# Antibody recognition of a helical surface on a LuxR family regulator

The binder covers a largely helical surface of a LuxR family transcriptional regulator from Alcaligenaceae, where tryptophans and aliphatic side chains lie among charged residues. It is an antibody Fv of 232 residues.

Target sequence: MQRPSAPTELAELAGTPPAAPPKPLSQRERTCLHWAAVGKTSWETSLILGVSEHTVNFHLKNACRKLGVRTRRAAVVAALQRGVLGPLTDAPAPHS

Starting binder: VH: QVQLQQWGAGLLKPSETLSLTCAVYGGSFSDTLWSWIRQPPGKGLEWIGEIYEGIPTNYNPSLKSRVTISVDTSKNQFSLKLSSVTAADTAVYYCARKLLRRRINTIYNWGQGTLVTVSS VL: DVVMTQSPLSLPVTPGEPASISCRSSQSLVNSDGDNQLDWYLQKPGQSPQLLIYLASERASGVPDRFSGSGSGTDFTLKISRVEAEDVGVYYCMQNHVAPSTFGQGTKVEIK

Predicted complex (target, then binder):
Amino acid sequence: MQRPSAPTELAELAGTPPAAPPKPLSQRERTCLHWAAVGKTSWETSLILGVSEHTVNFHLKNACRKLGVRTRRAAVVAALQRGVLGPLTDAPAPHS
Amino acid sequence: QVQLQQWGAGLLKPSETLSLTCAVYGGSFSDTLWSWIRQPPGKGLEWIGEIYEGIPTNYNPSLKSRVTISVDTSKNQFSLKLSSVTAADTAVYYCARKLLRRRINTIYNWGQGTLVTVSS
Amino acid sequence: DVVMTQSPLSLPVTPGEPASISCRSSQSLVNSDGDNQLDWYLQKPGQSPQLLIYLASERASGVPDRFSGSGSGTDFTLKISRVEAEDVGVYYCMQNHVAPSTFGQGTKVEIK
């Protein structure tokens, strides 16, 4: 099935409001996503941040909801695409 | 292998601030919680707190209002400050290296210990 | 805080005989990955503690195989199959599942 290229694209562009800014993530939500993006589990993140694992999972769930995705992996990707996480390469490199 | 060497003043008066430093040799700082533990004479071990790669993490709630742990990564050192000491703070203080990675959260290395005595 | 209870607190032993130390936690130490976050340490007289067992049952590097750990959830055991004179000291269990990390009271193992 091919989309009609001209009328549908024009109707979508004409009816589409200007891109809204991303819904803001809280500082706590960004921090939990940072550690998820680096590969830490919620348990590890809880020990790094000094909060309960339940609290970490709560923030990640809220981040998913605000980003419109169902999984924390998708939330990490969405947050990176929107530029709401800092560069992950600035963390100390793991090296043996 | 990894070695921890600690130092600081061992005799304090009440109300002074305990200050200890721990240097780390032969190890990586990644995936590491830098911990302090103490042991009153003839008694058991008490976890004081720990810091993850320069980010404050956890302090024992019974000590939290008086404790500061800090890291100087340029010197591979971390420190403990405990304010407003009393005789109850007399103990051997240990620095420790705890690895946090994958499924492990375990102290692998301990410093030699520093006896801190708070005079009455 | 998670309360860690060791028994016995004093354990006189004859060299060559087995020894067993119990550690019980006030709540489960199993993390979300299914791992028991319980470590065992030995503090020999005049020394800093040293790691014996981690994840309830894994021996640390250089620890003799006469030491073994077992248990899950809230009940854990350290066994020494044949006690040697160098095994004297105070044995501590430690939970690292939730902050603050907490220790058992210690079990003093000594030669009778």

The prefixes H: and L: mark the binder's heavy and light chains, each numbered sequentially rather than by an antibody convention; unprefixed residues belong to the target. All structures and outcomes here are computed predictions, untested by experiment.

Initially, H:Y52, H:I55 and H:T57 cover W35 and I48, while H:L100 lies against W43, E44, L47 and I48. H:D31 forms a salt bridge with K40, and H:N58 hydrogen-bonds to the backbone of L47. The light chain gathers around W43 and reaches E53 through L:S32. Each design is built on, and compared with, the best so far, called the incumbent.

## The heavy chain over W35, L47 and I48

The first design combines H:L33F, H:L99P and H:R102G, and ranks better than the start. H:F33 reaches L47 and I48, whereas the leucine had no stable partner; its larger ring plausibly covers more of this nonpolar patch. Position H:99 stays out of contact, and H:G102 keeps the backbone hydrogen bond to E44, which evidently needs no arginine. H:Y52 and the H:L100 backbone gain hydrogen bonds to K40, while H:L100 leaves L47. The individual contributions are unresolved, and all three replacements are carried forward.

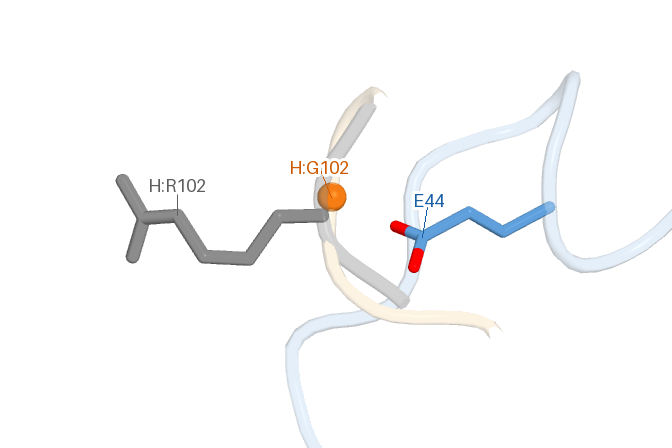
H:R102G beside E44, with the old side chain in gray, the new residue in orange and the target in blue. Dashes in these pictures mark polar contacts in a single prediction; the text goes by what most predictions agree on, which may be fewer bonds.

On its own, H:I55G is expected to enhance affinity, and it joins the incumbent. The isoleucine rested on W35 and A91, whereas glycine only grazes A91 and P94. However, neighboring H:P56 now settles against W35 and I48, and H:N58 adds a hydrogen bond to the I48 backbone. Glycine probably lets CDR-H2 fit more closely, outweighing the hydrogen bonds lost from H:L100 to K40 and from L:H97 to W43.

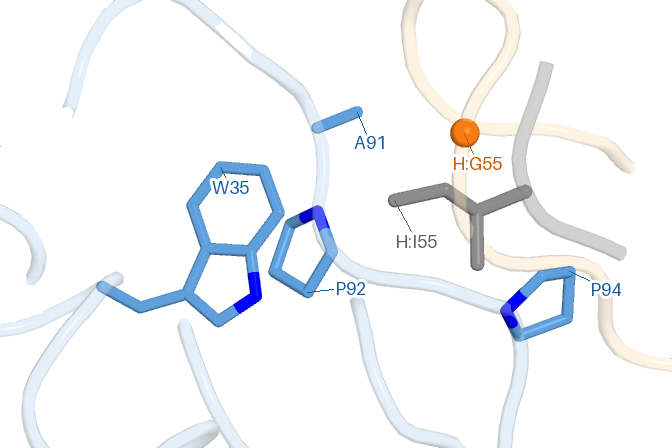
H:I55G with W35, A91, P92 and P94.

## W43 and the adjoining helix

A design with H:G54D, H:R103H and L:H97Y scores about level with the incumbent and is not retained. Position H:54 has no lasting contact in either form, and H:103 only brushes W43. L:Y97 turns a marginal contact into packing and a backbone hydrogen bond with W43, but H:L100 loses its hold on that tryptophan, so the changes may offset each other.

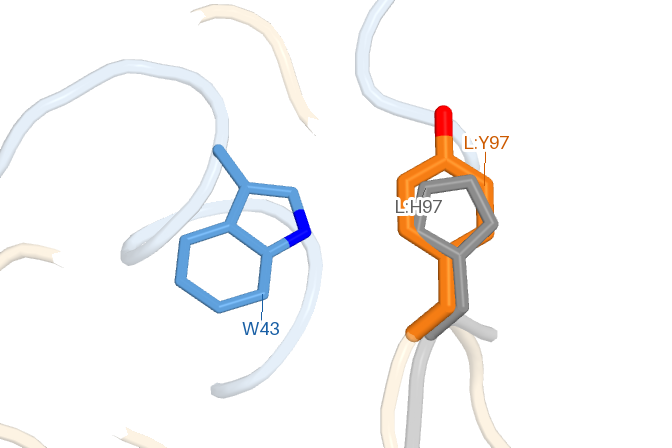
L:H97Y next to W43.

Together, H:L100H, L:N31V and L:A99P are predicted to diminish binding sharply. No reliable complex emerges, so the new contacts are unknown. Previously H:L100 lay against W43, E44 and I48, L:N31 met W43, and L:A99 skimmed G50. A polar imidazole may suit the leucine's partly nonpolar site poorly, although the other replacements could also be responsible.

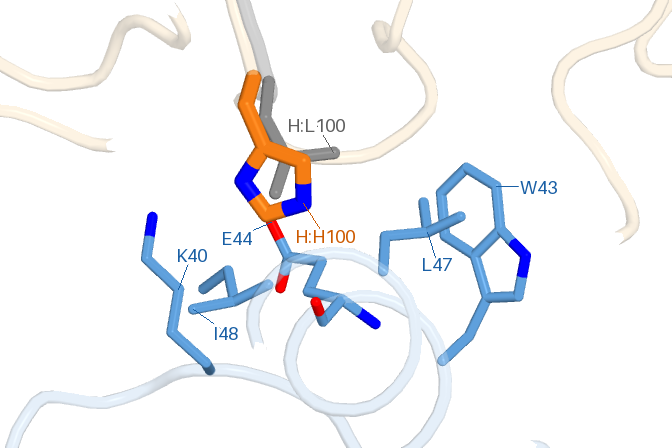
H:L100H overlaid on the earlier pose, among K40, W43, E44, L47 and I48.

## CDR-H2 and the target backbone

The combination of H:T57V, H:N58H and H:L100N ranks far worse. H:V57 gives up a slight contact with H95. H:H58 preserves the hydrogen bonds to the L47 and I48 backbone and touches L49, but loses the bond to G50. H:N100 hydrogen-bonds to K40 and stays against E44 while abandoning W43 and I48, and H:P56 leaves W35. The added polar contacts seem a poor exchange for the lost nonpolar packing.

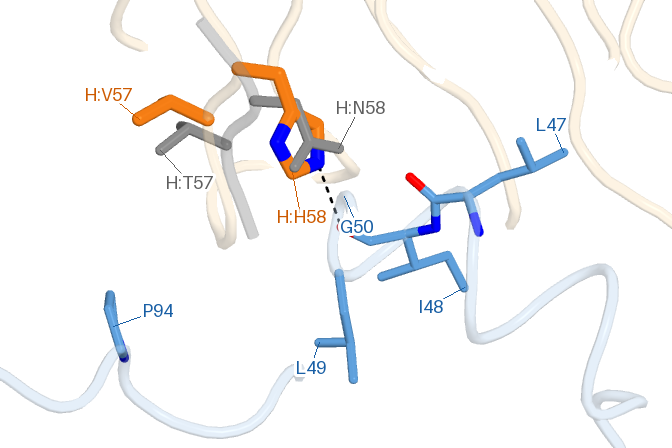
H:N58H and H:T57V near L47, I48, L49, G50 and P94.

Introducing H:F33S, H:Y52W and H:G55R is expected to hurt badly. The binder can no longer be placed with confidence. Serine removes the ring that covered L47 and I48, tryptophan lacks the hydroxyl that H:Y52 can offer K40, and arginine adds bulk where removing a side chain was favorable. Any of these could contribute.

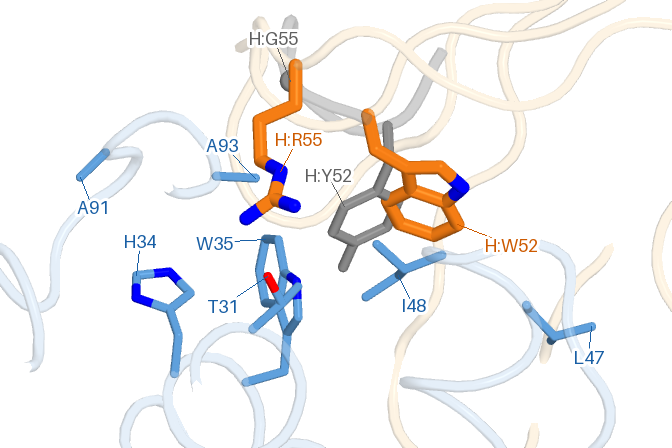
H:Y52W and H:G55R with T31, H34, W35, L47, I48, A91 and A93.

With H:Y52K, H:N58R and H:G102A, the design scores far below the incumbent, and its binding geometry is uncertain. Lysine replaces the ring on W35 and I48 and could bring a like charge near K40. Arginine may be too long to reproduce the asparagine's backbone bonds, while the effect of alanine beside E44 cannot be separated.

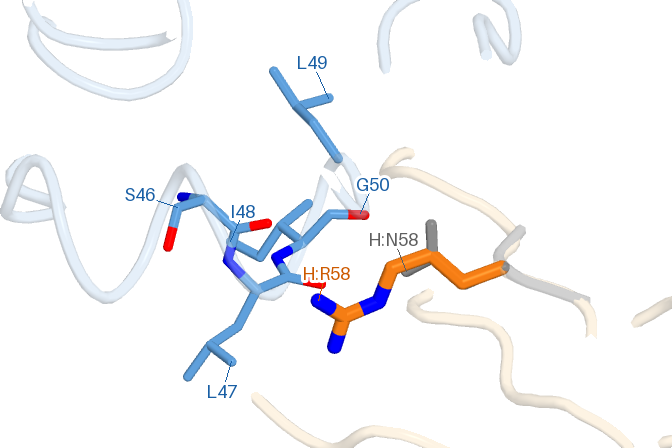
H:N58R superimposed on the earlier pose, beside S46, L47, I48, L49 and G50.

## The periphery of W43

Pairing H:R103H with L:E58K is predicted to boost binding, and both enter the incumbent. H:H103 brushes W43 just as arginine did, and position L:58 makes no sustained contact before or after. Elsewhere, L:H97 regains its hydrogen bonds to W43 and L:S32 loses its bond to E53. The edited residues' own contacts do not explain the gain, which may reflect altered charge or loop positioning.

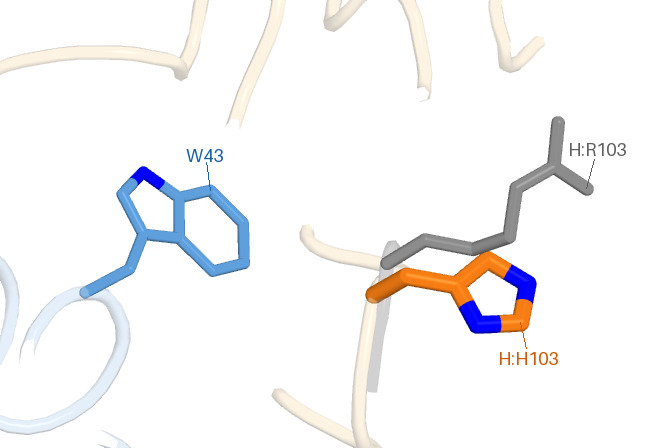
H:R103H alongside W43.

## The region around W35 and K40

A design carrying H:Y52K, H:N58Y and L:N31V is expected to reduce affinity greatly. It yields no trustworthy pose. The replaced residues supplied packing against W35, I48 and W43, as well as hydrogen bonds to K40 and the backbone around L47. A bulky tyrosine may fit poorly against that backbone, but its partners here each appeared in an earlier unfavorable combination, leaving the cause open.

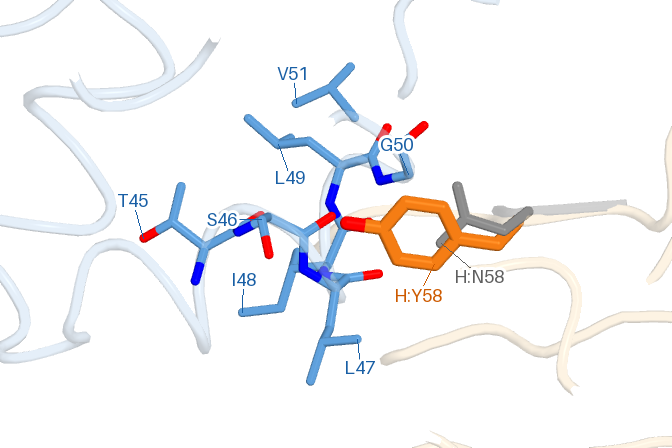
H:N58Y placed on the earlier pose, with T45, S46, L47, I48, L49, G50 and V51.

The single replacement H:Y52Q ranks far worse than the incumbent. Glutamine keeps contact with I48 but loses both W35 and the hydrogen bond to K40, and H:P56 moves from W35 to L49. This isolates the importance of the tyrosine, which appears to serve nonpolar and charged neighbors at once through its ring and hydroxyl.

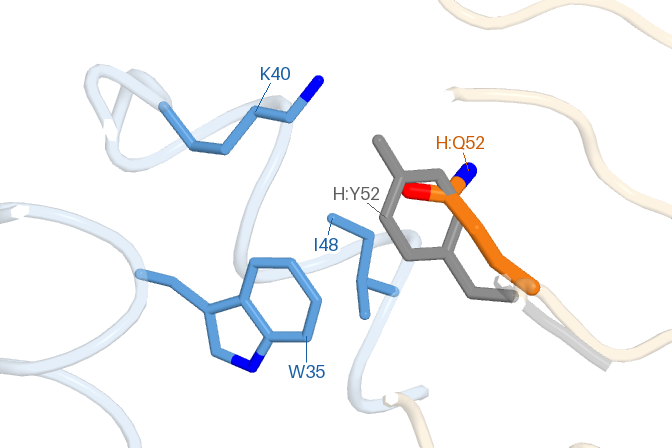
H:Y52Q with W35, K40 and I48.

Combining H:E53I, H:G55D and H:H103Y is expected to hurt severely, and no dependable complex is obtained. The original residues contributed little directly: H:E53 had no stable partner, H:G55 grazed A91 and P92, and H:H103 grazed W43. Lost contacts therefore explain little, though a side chain at H:55 may again disturb the fit of CDR-H2.

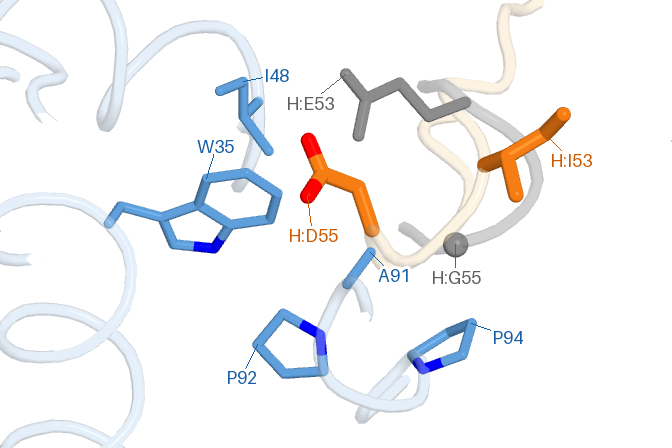
H:G55D and H:E53I mapped onto the earlier pose, near W35, I48, A91, P92 and P94.

The set H:Y52T, H:N58D and H:L100I scores far below the incumbent, with the pose left unresolved. Threonine removes the aromatic ring, aspartate cannot donate side-chain hydrogen bonds to backbone carbonyls, and isoleucine changes the shape presented to E44 and I48. Since losing H:Y52 alone is so costly, this design says little about the two more conservative replacements.

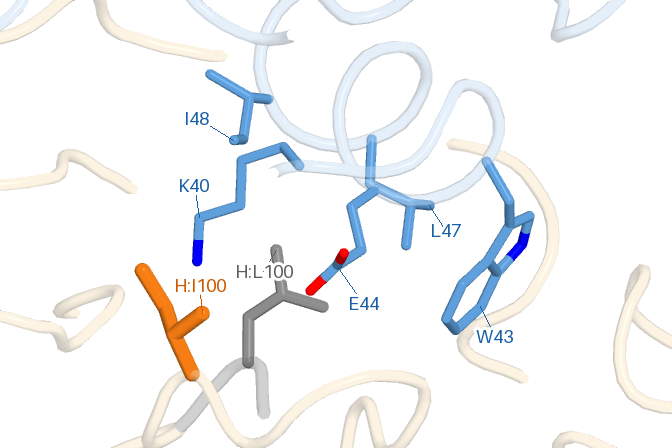
H:L100I overlaid on the earlier pose, among K40, W43, E44, L47 and I48.

For H:D31N, H:P56L and L:N31L, the prediction is diminished binding. The binder shifts across the target: H:N31 exchanges the K40 salt bridge for contact with G86, including a backbone hydrogen bond. H:L56 moves from W35 and I48 to Q27 and R28, and L:L31 from W43 to K40 and E44. H:Y52 also loses its bond to K40, and H:N58 those to L47 and G50. Both leucines now face polar residues, probably a poorer match.

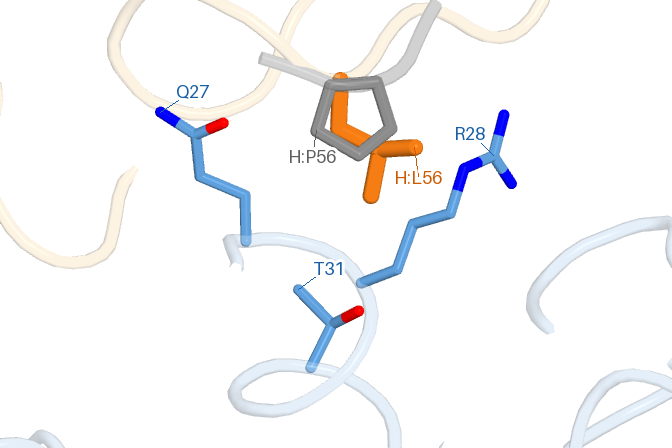
H:P56L near Q27, R28 and T31, with the old binder laid onto the new pose.

## The light chain and CDR-H3 at W43 and E53

The light-chain replacements L:D35Y, L:H97Y and L:V98Q are together expected to help, and all are carried forward. L:Y97 trades the histidine's hydrogen bonds for packing against W43, and L:S32 recovers its bond to E53. Position L:35 remains out of contact, while L:Q98 loses a faint contact with L47. Aromatic packing is a plausible benefit, but L:H97Y also appeared in the earlier neutral design and cannot take sole credit.

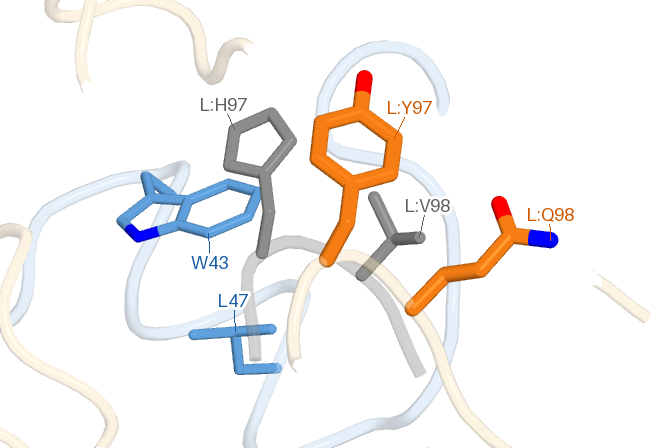
L:H97Y and L:V98Q beside W43 and L47.

Binding is predicted to diminish steeply with H:G102M, H:N105D and L:S32D. No convincing pose remains. The earlier residues engaged E44, L47 and E53, respectively. Aspartate at L:32 could repel E53, and at H:105 it would put a charge against nonpolar L47. The role of methionine is unclear, since the larger arginine once made the same backbone bond as glycine.

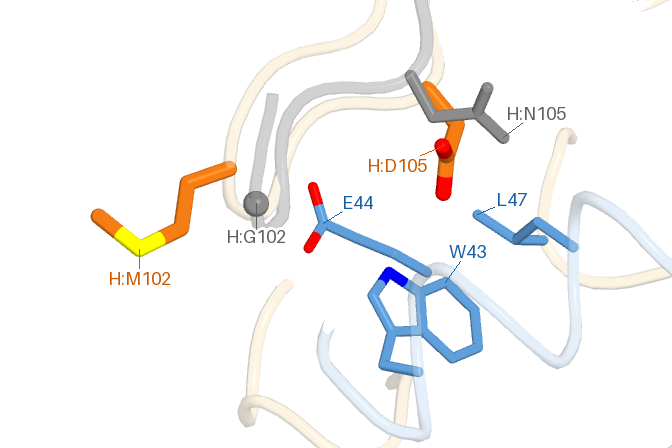
H:G102M and H:N105D superimposed on the earlier pose, with W43, E44 and L47.

The pair H:F33V and L:Y97W ranks far worse. Valine no longer reaches L47 or I48, and the tryptophan, despite its size, only skims W43. H:L100 regains L47, and backbone hydrogen bonds appear from H:G102 to W43 and from L:S32 to E53. These apparently cannot compensate for weakening both aromatic contacts.

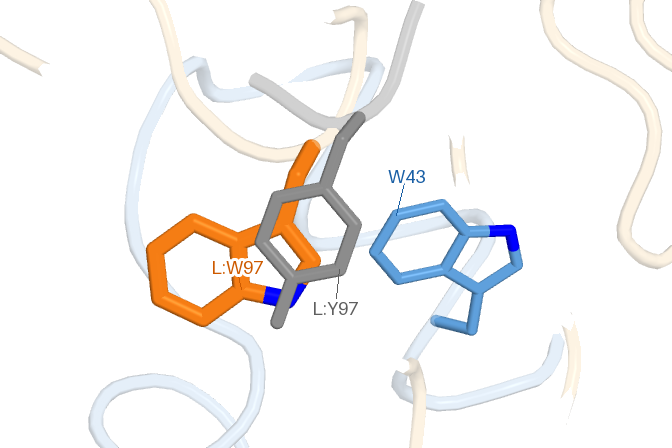
L:Y97W next to W43.

## The interface as a whole

The best design overall carries H:L33F, H:I55G, H:L99P, H:R102G, H:R103H, L:D35Y, L:E58K, L:H97Y and L:V98Q. It ranks far better than the start, and its interface is predicted with confidence.

Final binder: VH: QVQLQQWGAGLLKPSETLSLTCAVYGGSFSDTFWSWIRQPPGKGLEWIGEIYEGGPTNYNPSLKSRVTISVDTSKNQFSLKLSSVTAADTAVYYCARKPLRGHINTIYNWGQGTLVTVSS VL: DVVMTQSPLSLPVTPGEPASISCRSSQSLVNSDGYNQLDWYLQKPGQSPQLLIYLASKRASGVPDRFSGSGSGTDFTLKISRVEAEDVGVYYCMQNYQAPSTFGQGTKVEIK

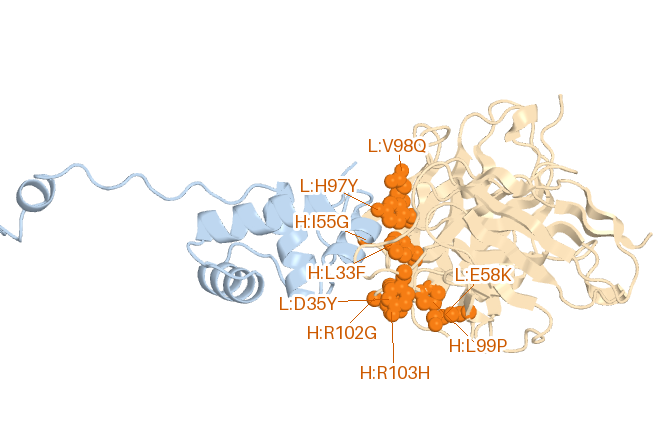
The final complex, with the target in pale blue, the binder in pale orange and side chains that differ from the start as orange spheres.

The predictions favor close nonpolar coverage of W35, L47 and I48 by H:F33, H:Y52, H:P56 and H:L100. The clearest evidence, from single replacements, supports tyrosine at H:52, which also bonds to K40, and glycine at H:55, which seems to let H:P56 approach. W43 is met by L:Y97, L:N31 and L:Q37, while neutral H:N105 rests on L47. Around this core, the favored design keeps acidic H:D31 opposite K40, the compact amide of H:N58 against the backbone of L47, I48 and G50, the H:G102 backbone at E44, and the L:S32 hydroxyl at E53.

The predictions argue most directly against removing the H:52 tyrosine or restoring bulk at H:55. More tentatively, because these replacements came in groups, they disfavor small residues at H:33, polar ones at H:100, substitutes for H:N58, tryptophan at L:97, loss of the K40 salt bridge, and negative charge facing L47 or E53.